Side-chain swaps in a minibinder against MarR

The target is the DNA-binding transcriptional repressor MarR from Tsukamurella.

Target sequence: MTQEESLDDRICYRIKVAQAAVHNRMEEVLRPFDLSVSQYAALELIGRFPQATNAQLARAAFVTRQSMNTMLQGLQRRGLVDRADRPTAGRELPTVLTPDGATLLRRASRAVADMESAVARSFTDDERRALMDALDRTVTTLRQG

Starting binder sequence: SLRARLNALGEAFLLMYQPGFDPNSPEGKKLIREAAQILREHGFEVTEEEVADPEKFQKLEDEIDELQDEEEAEEAAQ

Backbone model:
């Protein structure tokens, strides 16, 4: 039997609410680029990790391989990504950005950075540092069980 | 659980494969230790040297991919 606490006072619940707000704003920000939040995340990971296999991308994005593969097929149909020409030693072929994909990613990332800057301006430098530390501690605590 | 182990591999990958990563620098060695710790907390039997070795890390990933394939095949058959 846990203490009777308001849902509003629970740290994990507040984080969930904040995540939902970020997600919803990200959808708005990405709409001009015709990208879902998940598609943007995949493009960003591909740009950051150009030798990653689709399985590695799925794990880094914390989604199933099936979900990642379906998403990457859609991006490929749009000409934003492609499969590399040669696999590494029996591994799945990595996915790479096309020139159009790299251009779209740069534009989308600029819009996302503008959103991030707007959020950051609502905090002092000390508040930002404290918030980042608190979130890191939350992740570490939950990871260890 | 398989999901927790998949997440641990994702976290280890994100730590070690970021742009500018140098496994021989003091910073890179700290990231390798952190990645190895994350993996060990989730049931992997690895040393820091094994995590830092691309071929051995790939072997871990292959083993997990096989388990994931088996689980997905079971789910598809239901």
């Amino acid at each position: 039997m846990t203490q009777e606490e308001s849902l509003d006072d629970r740290i994990c619940y507040r984080i969930k609410v904040a995540q939902a707000a970020v997600h919803n704003r990200m959808e708005e920000v990405l709409r001009p680029f015709d990208l879902s939040v998940s598609q943007y995340a995949a493009l960003e990971l591909i740009g950051r990790f150009p030798q990653a296999t689709n399985a590695q991308l799925a794990r880094a994005a914390f989604v199933t391989r099936q979900s990642m593969n379906t998403m990457l097929q859609g991006l490929q149909r749009r000409g934003l990504v492609d499969r590399a020409d040669r696999p590494t030693a029996g591994r799945e072929l990595p996915t790479v950005l096309t020139p159009d994909g790299a251009t779209l990613l740069r534009r989308a990332s600029r819009a996302v950075a503008d959103m991030e800057s707007a959020v950051a301006r609502s905090f002092t430098d000390d508040e930002r540092r404290a918030l980042m530390d608190a979130l890191d501690r939350t992740v570490t605590t939950l990871r260890q069980g | 659980s398989l999901r927790a182990r998949l997440n641990a591999l994702g976290e280890a990958f994100l730590l070690m494969y970021q742009p500018g990563f140098d496994p021989n620098s003091p910073e890179g060695k700290k990231l390798i230790r952190e990645a190895a710790q994350i993996l060990r907390e989730h049931g992997f039997e690895v040393t820091e040297e094994e995590v830092a070795d691309p071929e051995k890390f790939q072997k871990l990933e292959d083993e997990i991919d096989e388990l994931q394939d088996e689980e997905e095949a079971e789910e598809a058959a239901q």

Every structure and every change in binding described here is a computed prediction, and none has been measured.

1. What does E61->W, in helix 4 of the starting binder, do? Prediction: The swap is expected to hurt badly. E61 hydrogen-bonds to target Q56, forms a salt bridge with target R59 and lies against both. With W61, the binder has no reliable placement on the target. A bulky, neutral indole probably cannot stand in for the carboxylate. The starting design remains the running best.

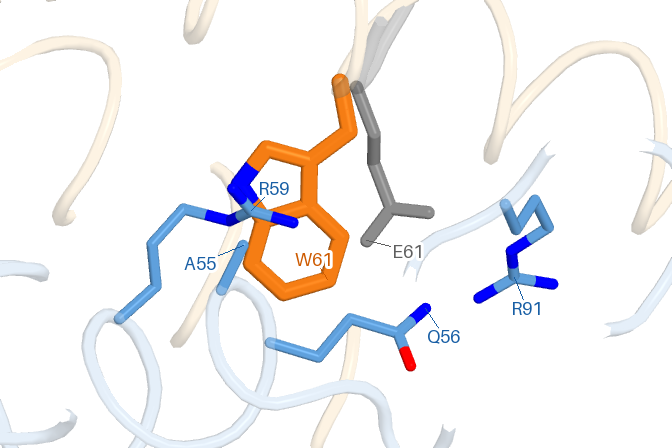
E61->W laid onto the earlier design's pose, with the old side chain gray, the new one orange and target A55, Q56, R59 and R91 blue. Dashes in these pictures mark polar contacts in a single prediction; the text follows the consensus of the predictions, so the two can differ.

2. How do E11->F in helix 1 and E61->M in helix 4 fare together? Prediction: Predicted affinity is far lower, and neither is kept. Binder E11 rests on target F62 and pairs with target R143, while E61 pairs with target R59. The variant's position is uncertain. Losing both charges is a plausible cause, though the effects cannot be separated.

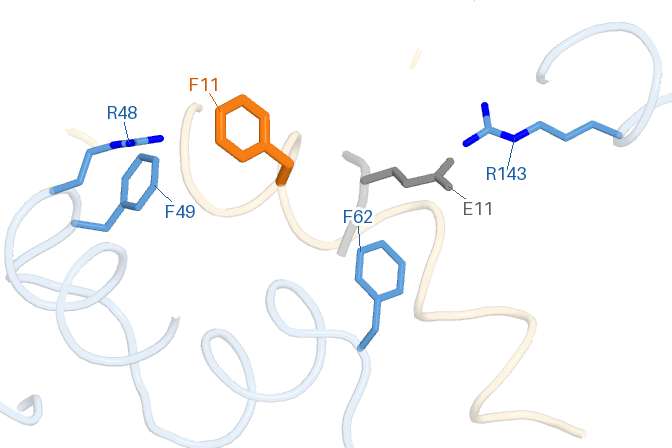
E11->F with target R48, F49, F62 and R143.

3. What about F13->R in helix 1 with Q68->F in helix 4? Prediction: The pair is expected to hurt greatly and is dropped. Binder F13 nestles against target F49 and Q56, and Q68 hydrogen-bonds to target R65. No dependable complex emerges afterward. Either a charge beside the target's aromatic ring or the loss of that hydrogen bond could be responsible.

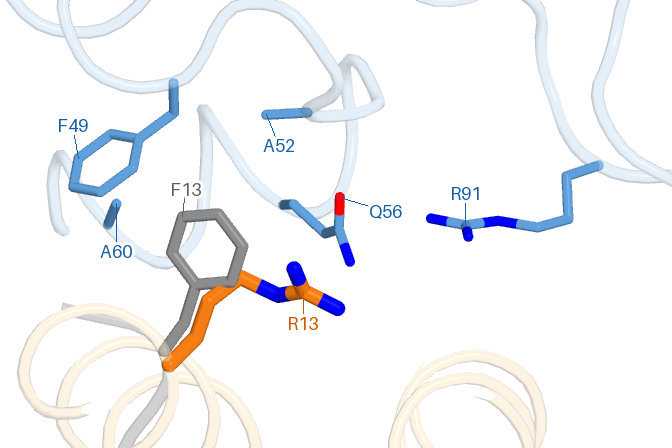
F13->R laid onto the earlier design's pose, with target F49, A52, Q56, A60 and R91.

4. What follows from H42->E in binder helix 2? Prediction: Predicted affinity is much lower, so the starting design stays. H42 leans on target R143. Glutamate might seem a natural partner for arginine, yet the variant cannot be placed with confidence. The old contact does not explain so large a drop.

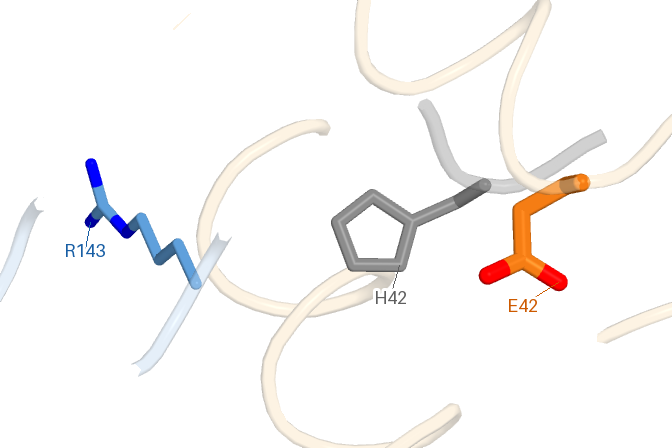
H42->E beside target R143.

5. What happens with E41->T in helix 2 and Q68->E in helix 4? Prediction: Together they are expected to help, and both enter the running best. Binder E68 still lies along target R65, with a salt bridge replacing the hydrogen bond of Q68. Binder E41 grazes target R143 and Q144, whereas T41 grazes only R143, which gains a salt bridge from binder E34. Better charge pairing may explain the gain, but neither swap is tested alone.

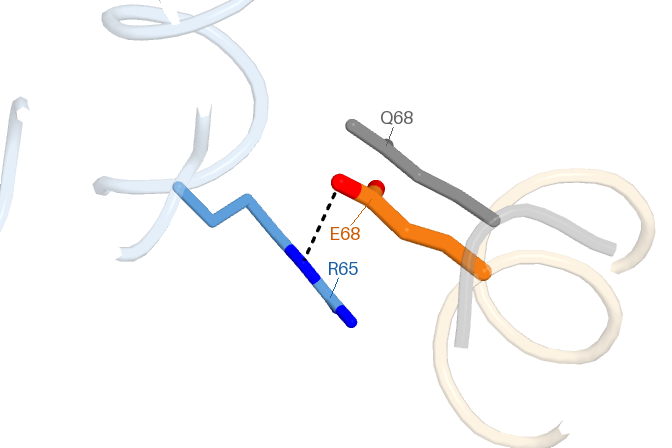
Q68->E beside target R65.

6. How does R3->K in binder helix 1 fare? Prediction: Predicted affinity is lower, and R3 stays. The arginine brushes target V63 and T64, while the lysine brushes target F62. Elsewhere, binder E61 settles against target R59. The charge is unchanged, and these small shifts offer no clear reason for the loss.

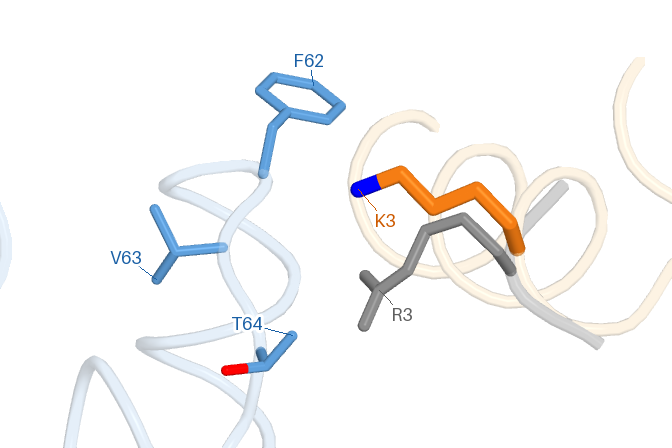
R3->K with target F62, V63 and T64.

7. What does shortening an acid in helix 4, E68->D, do? Prediction: Predicted affinity is about the same, and the running best keeps E68. Either acid lies against target R65 and forms a salt bridge with it, suggesting some freedom in length here. Bridges from binder E34 to target R143 and from binder D62 to target R91 disappear, so they may matter little.

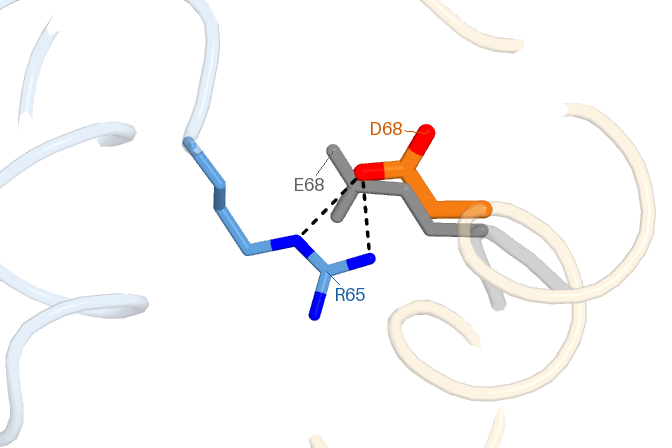
E68->D beside target R65.

8. What about E61->Y in helix 4? Prediction: It is expected to hurt severely and is discarded. Binder E61 holds target Q56 by a hydrogen bond and target R59 by a salt bridge, while the tyrosine variant has no convincing docked arrangement. Tyrosine can hydrogen-bond, but its hydroxyl and ring probably make a poor substitute for a flexible, charged side chain.

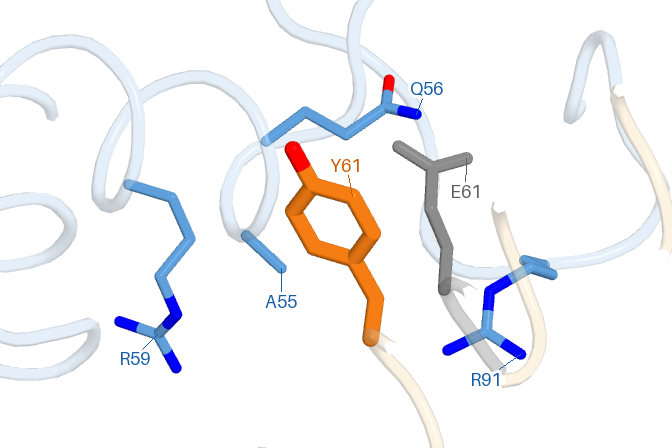
E61->Y with target A55, Q56, R59 and R91.

9. What comes of F21->M in a binder loop together with H42->E in helix 2? Prediction: Predicted affinity is higher, and both swaps join the running best. Neither position touches the target consistently, before or after, and binder E34 loses its salt bridge to target R143, so the contacts leave the gain unexplained. H42->E alone is strongly disfavored in round 4. Its effect apparently depends on the surrounding sequence, which now includes M21, T41 and E68.

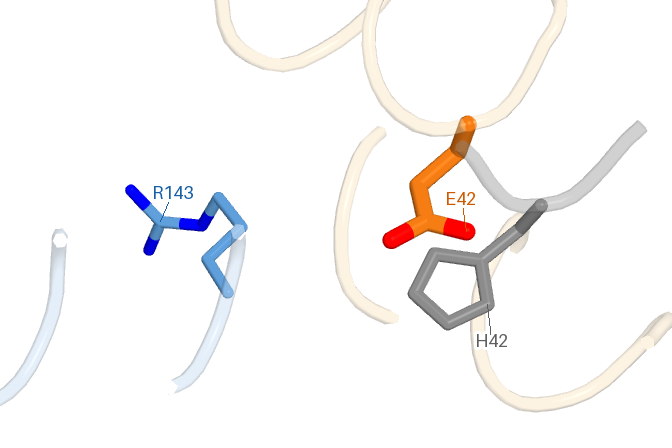
H42->E beside target R143.

10. How do E11->D in helix 1 and E42->R in helix 2 fare? Prediction: They are expected to hurt a great deal and are not kept. Binder D11 retains the contact with target F62 and the salt bridge to target R143, and now also presses against that arginine. Binder R42 skims target L142 and R143, while binder P19 leaves target R48. Repulsion between R42 and R143 could contribute, as could the shorter reach of D11.

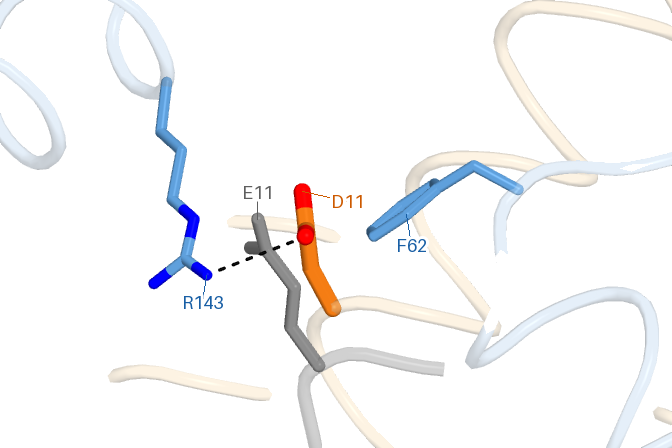
E11->D with target F62 and R143.

11. What does L14->I in helix 1 do? Prediction: This swap is expected to help, and it is carried into the running best. Like the leucine, binder I14 sits against target F49 and A60. The new contacts appear elsewhere: binder F13 reaches target A52, and binder E61 and I64 close against target R59. Isoleucine branches nearer the backbone, which may let helices 1 and 4 seat more snugly.

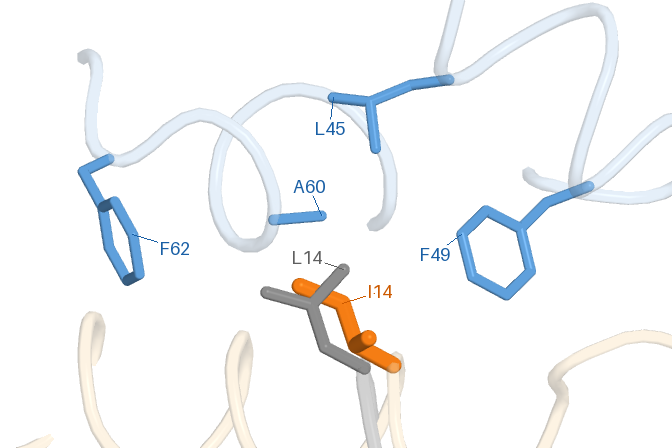
L14->I with target L45, F49, A60 and F62.

12. What happens with P19->Q in a binder loop and D65->Y in helix 4? Prediction: Predicted affinity is far lower, leaving the running best unchanged. P19 rests on target R48, and D65 forms salt bridges with target R59 and R65. The variant has no trustworthy bound structure. It may suffer from a looser loop, from losing the acid between those arginines, or from both.

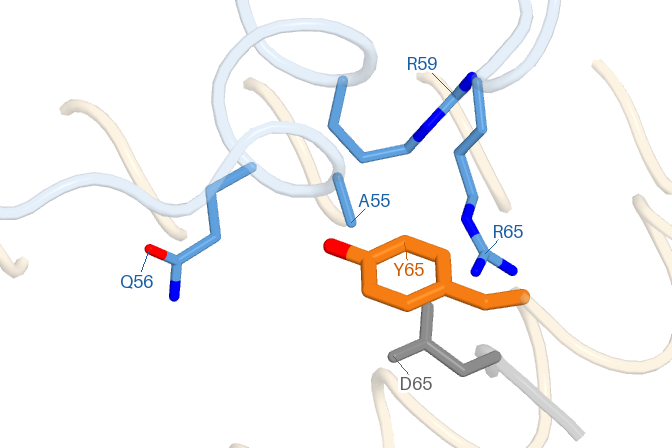
D65->Y with target A55, Q56, R59 and R65.

13. What about F13->I in helix 1 with D62->A in helix 4? Prediction: The combination is expected to hurt sharply and is set aside. Binder F13 touches target F49, A52 and Q56, whereas I13 touches target Q56 and R59. Binder E61 and I64 lose their hold on R59, including the E61 salt bridge, although binder E68 now pairs with it and binder I14 meets target F62. D62 and A62 have no lasting target contact. The missing ring is therefore the likelier cause of the rearrangement, but it is not isolated.

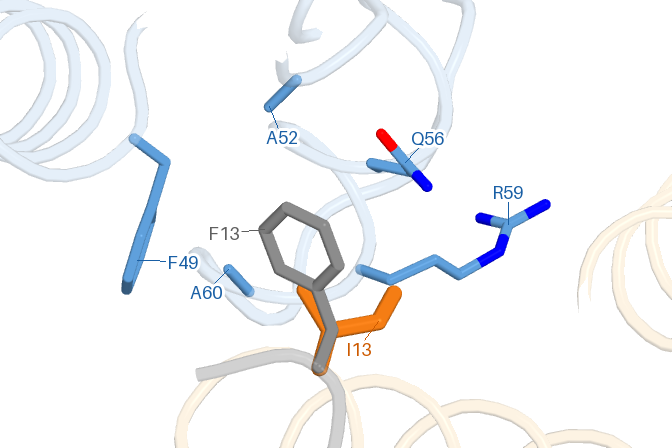
F13->I with target F49, A52, Q56, R59 and A60.

14. What follows from F13->T in helix 1 and E72->D in helix 4? Prediction: Predicted affinity is much lower, and both are dropped. In the running best, F13 covers target F49, A52 and Q56, and E72 forms a salt bridge with target R65. Where the variant would sit is unclear. Threonine may be too small and polar for that patch, and aspartate may fall short of R65.

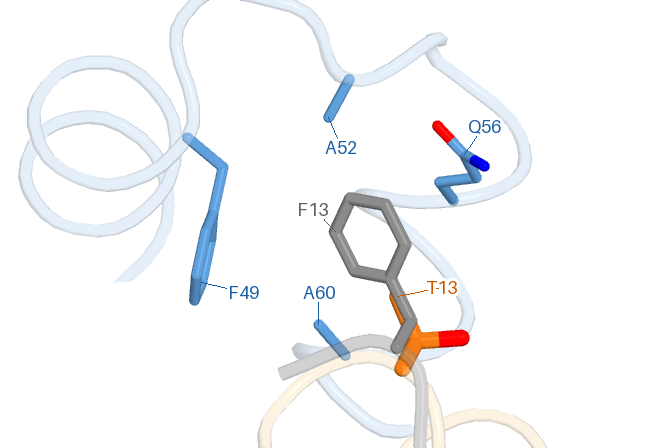
F13->T with target F49, A52, Q56 and A60.

15. How do F13->L in helix 1 and E68->F in helix 4 fare? Prediction: These swaps are expected to hurt heavily, so the running best stands. Leucine remains hydrophobic but lacks the ring that meets target F49, and phenylalanine cannot reproduce the salt bridge from binder E68 to target R65. No reliable complex results, and this round alone cannot apportion the loss.

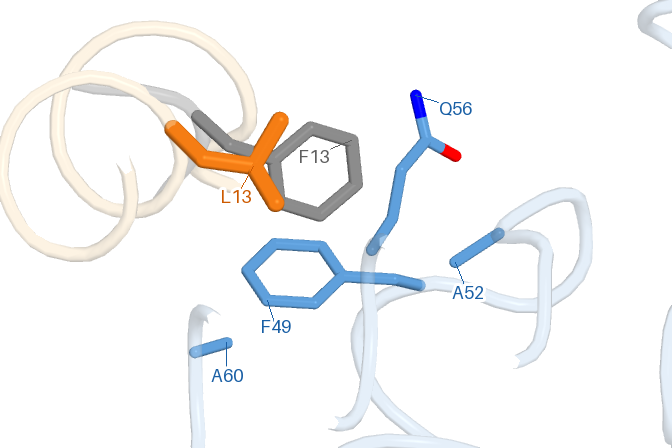
F13->L with target F49, A52, Q56 and A60.

16. What does E68->F in helix 4 do by itself? Prediction: Predicted affinity is far lower, and E68 stays. Without the glutamate that lies along target R65 and pairs with its charge, the binder finds no well-defined position. Since glutamine, glutamate and aspartate all engage R65, the site probably needs a polar partner. This swap could account for round 15 on its own, leaving the effect of F13->L unknown.

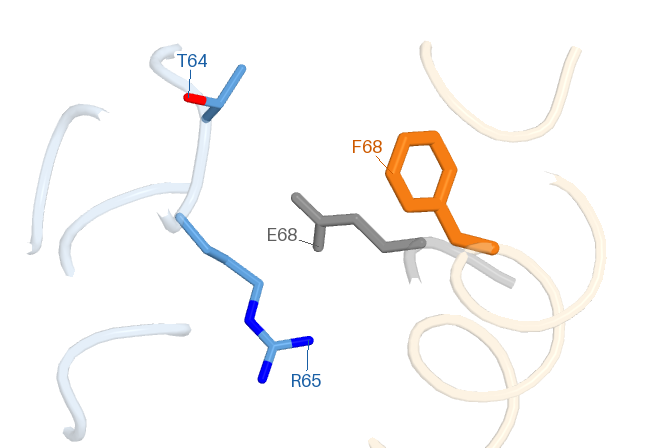
E68->F with target T64 and R65.

17. What comes of E61->A in helix 4? Prediction: It is expected to hurt greatly and is not kept. Binder E61 hydrogen-bonds to target Q56 and pairs with target R59, whereas A61 only grazes R59. Binder I64 also leaves R59, and binder E72 loses its salt bridge to target R65. A new hydrogen bond from binder Q58 to Q56 and closer contact between binder D65 and R65 apparently do not compensate. With small and large replacements both disfavored, the missing carboxylate is a likelier explanation than crowding alone.

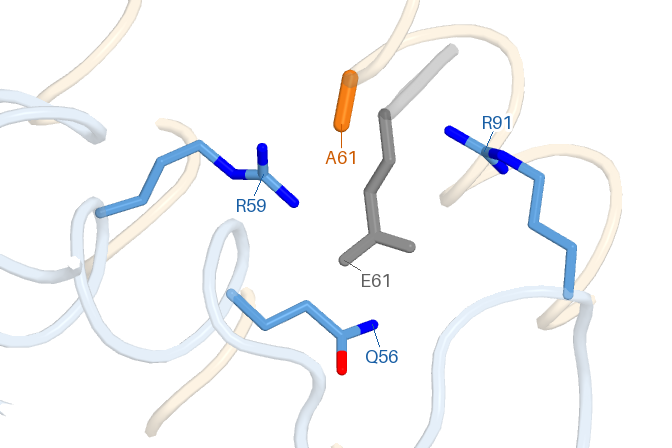
E61->A with target Q56, R59 and R91.

The overall best is the design from round 11, carrying L14->I, F21->M, E41->T, H42->E and Q68->E. Its predicted affinity is far higher than that of the starting binder, and its interface is modelled with confidence.

Final binder sequence: SLRARLNALGEAFILMYQPGMDPNSPEGKKLIREAAQILRTEGFEVTEEEVADPEKFQKLEDEIDELEDEEEAEEAAQ

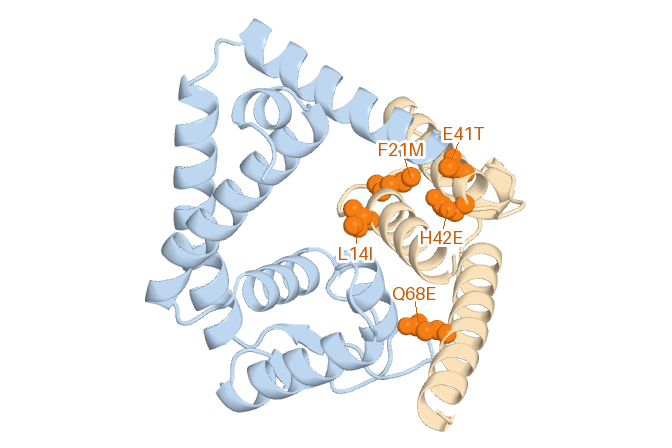
The whole final complex, with the target pale blue, the binder pale orange and the side chains that differ from the start as orange spheres.

What does this target want from a binder? The predictions favor an acidic face on binder helix 4 opposite target R59 and R65. Glutamate suits binder position 61, where it engages target Q56 and R59, with binder I64 also resting on R59. Binder D65 spans both arginines, and E68, D69 and E72 pair with R65. At position 68, aspartate does about as well as glutamate.

On helix 1, the predictions favor a largely hydrophobic face. Binder F13, I14 and Y17 gather around target F49, with isoleucine preferred to leucine at 14. Phenylalanine is the safest choice at 13, although it is only ever replaced alongside another swap. The best design also keeps binder L6 and L9 against target R59, N7 and E11 against target F62, E11 paired with target R143, and the loop residue P19 on target R48. None of these is tested singly.

The predictions argue against removing the acid at binder position 61, placing phenylalanine at 68 or exchanging R3 for lysine. Paired swaps suggest, less firmly, avoiding tyrosine at 65 and the combination of D11 with R42. Positions with little target contact, such as 21 and 42, can still shift predicted affinity and are best judged within the sequence that will carry them.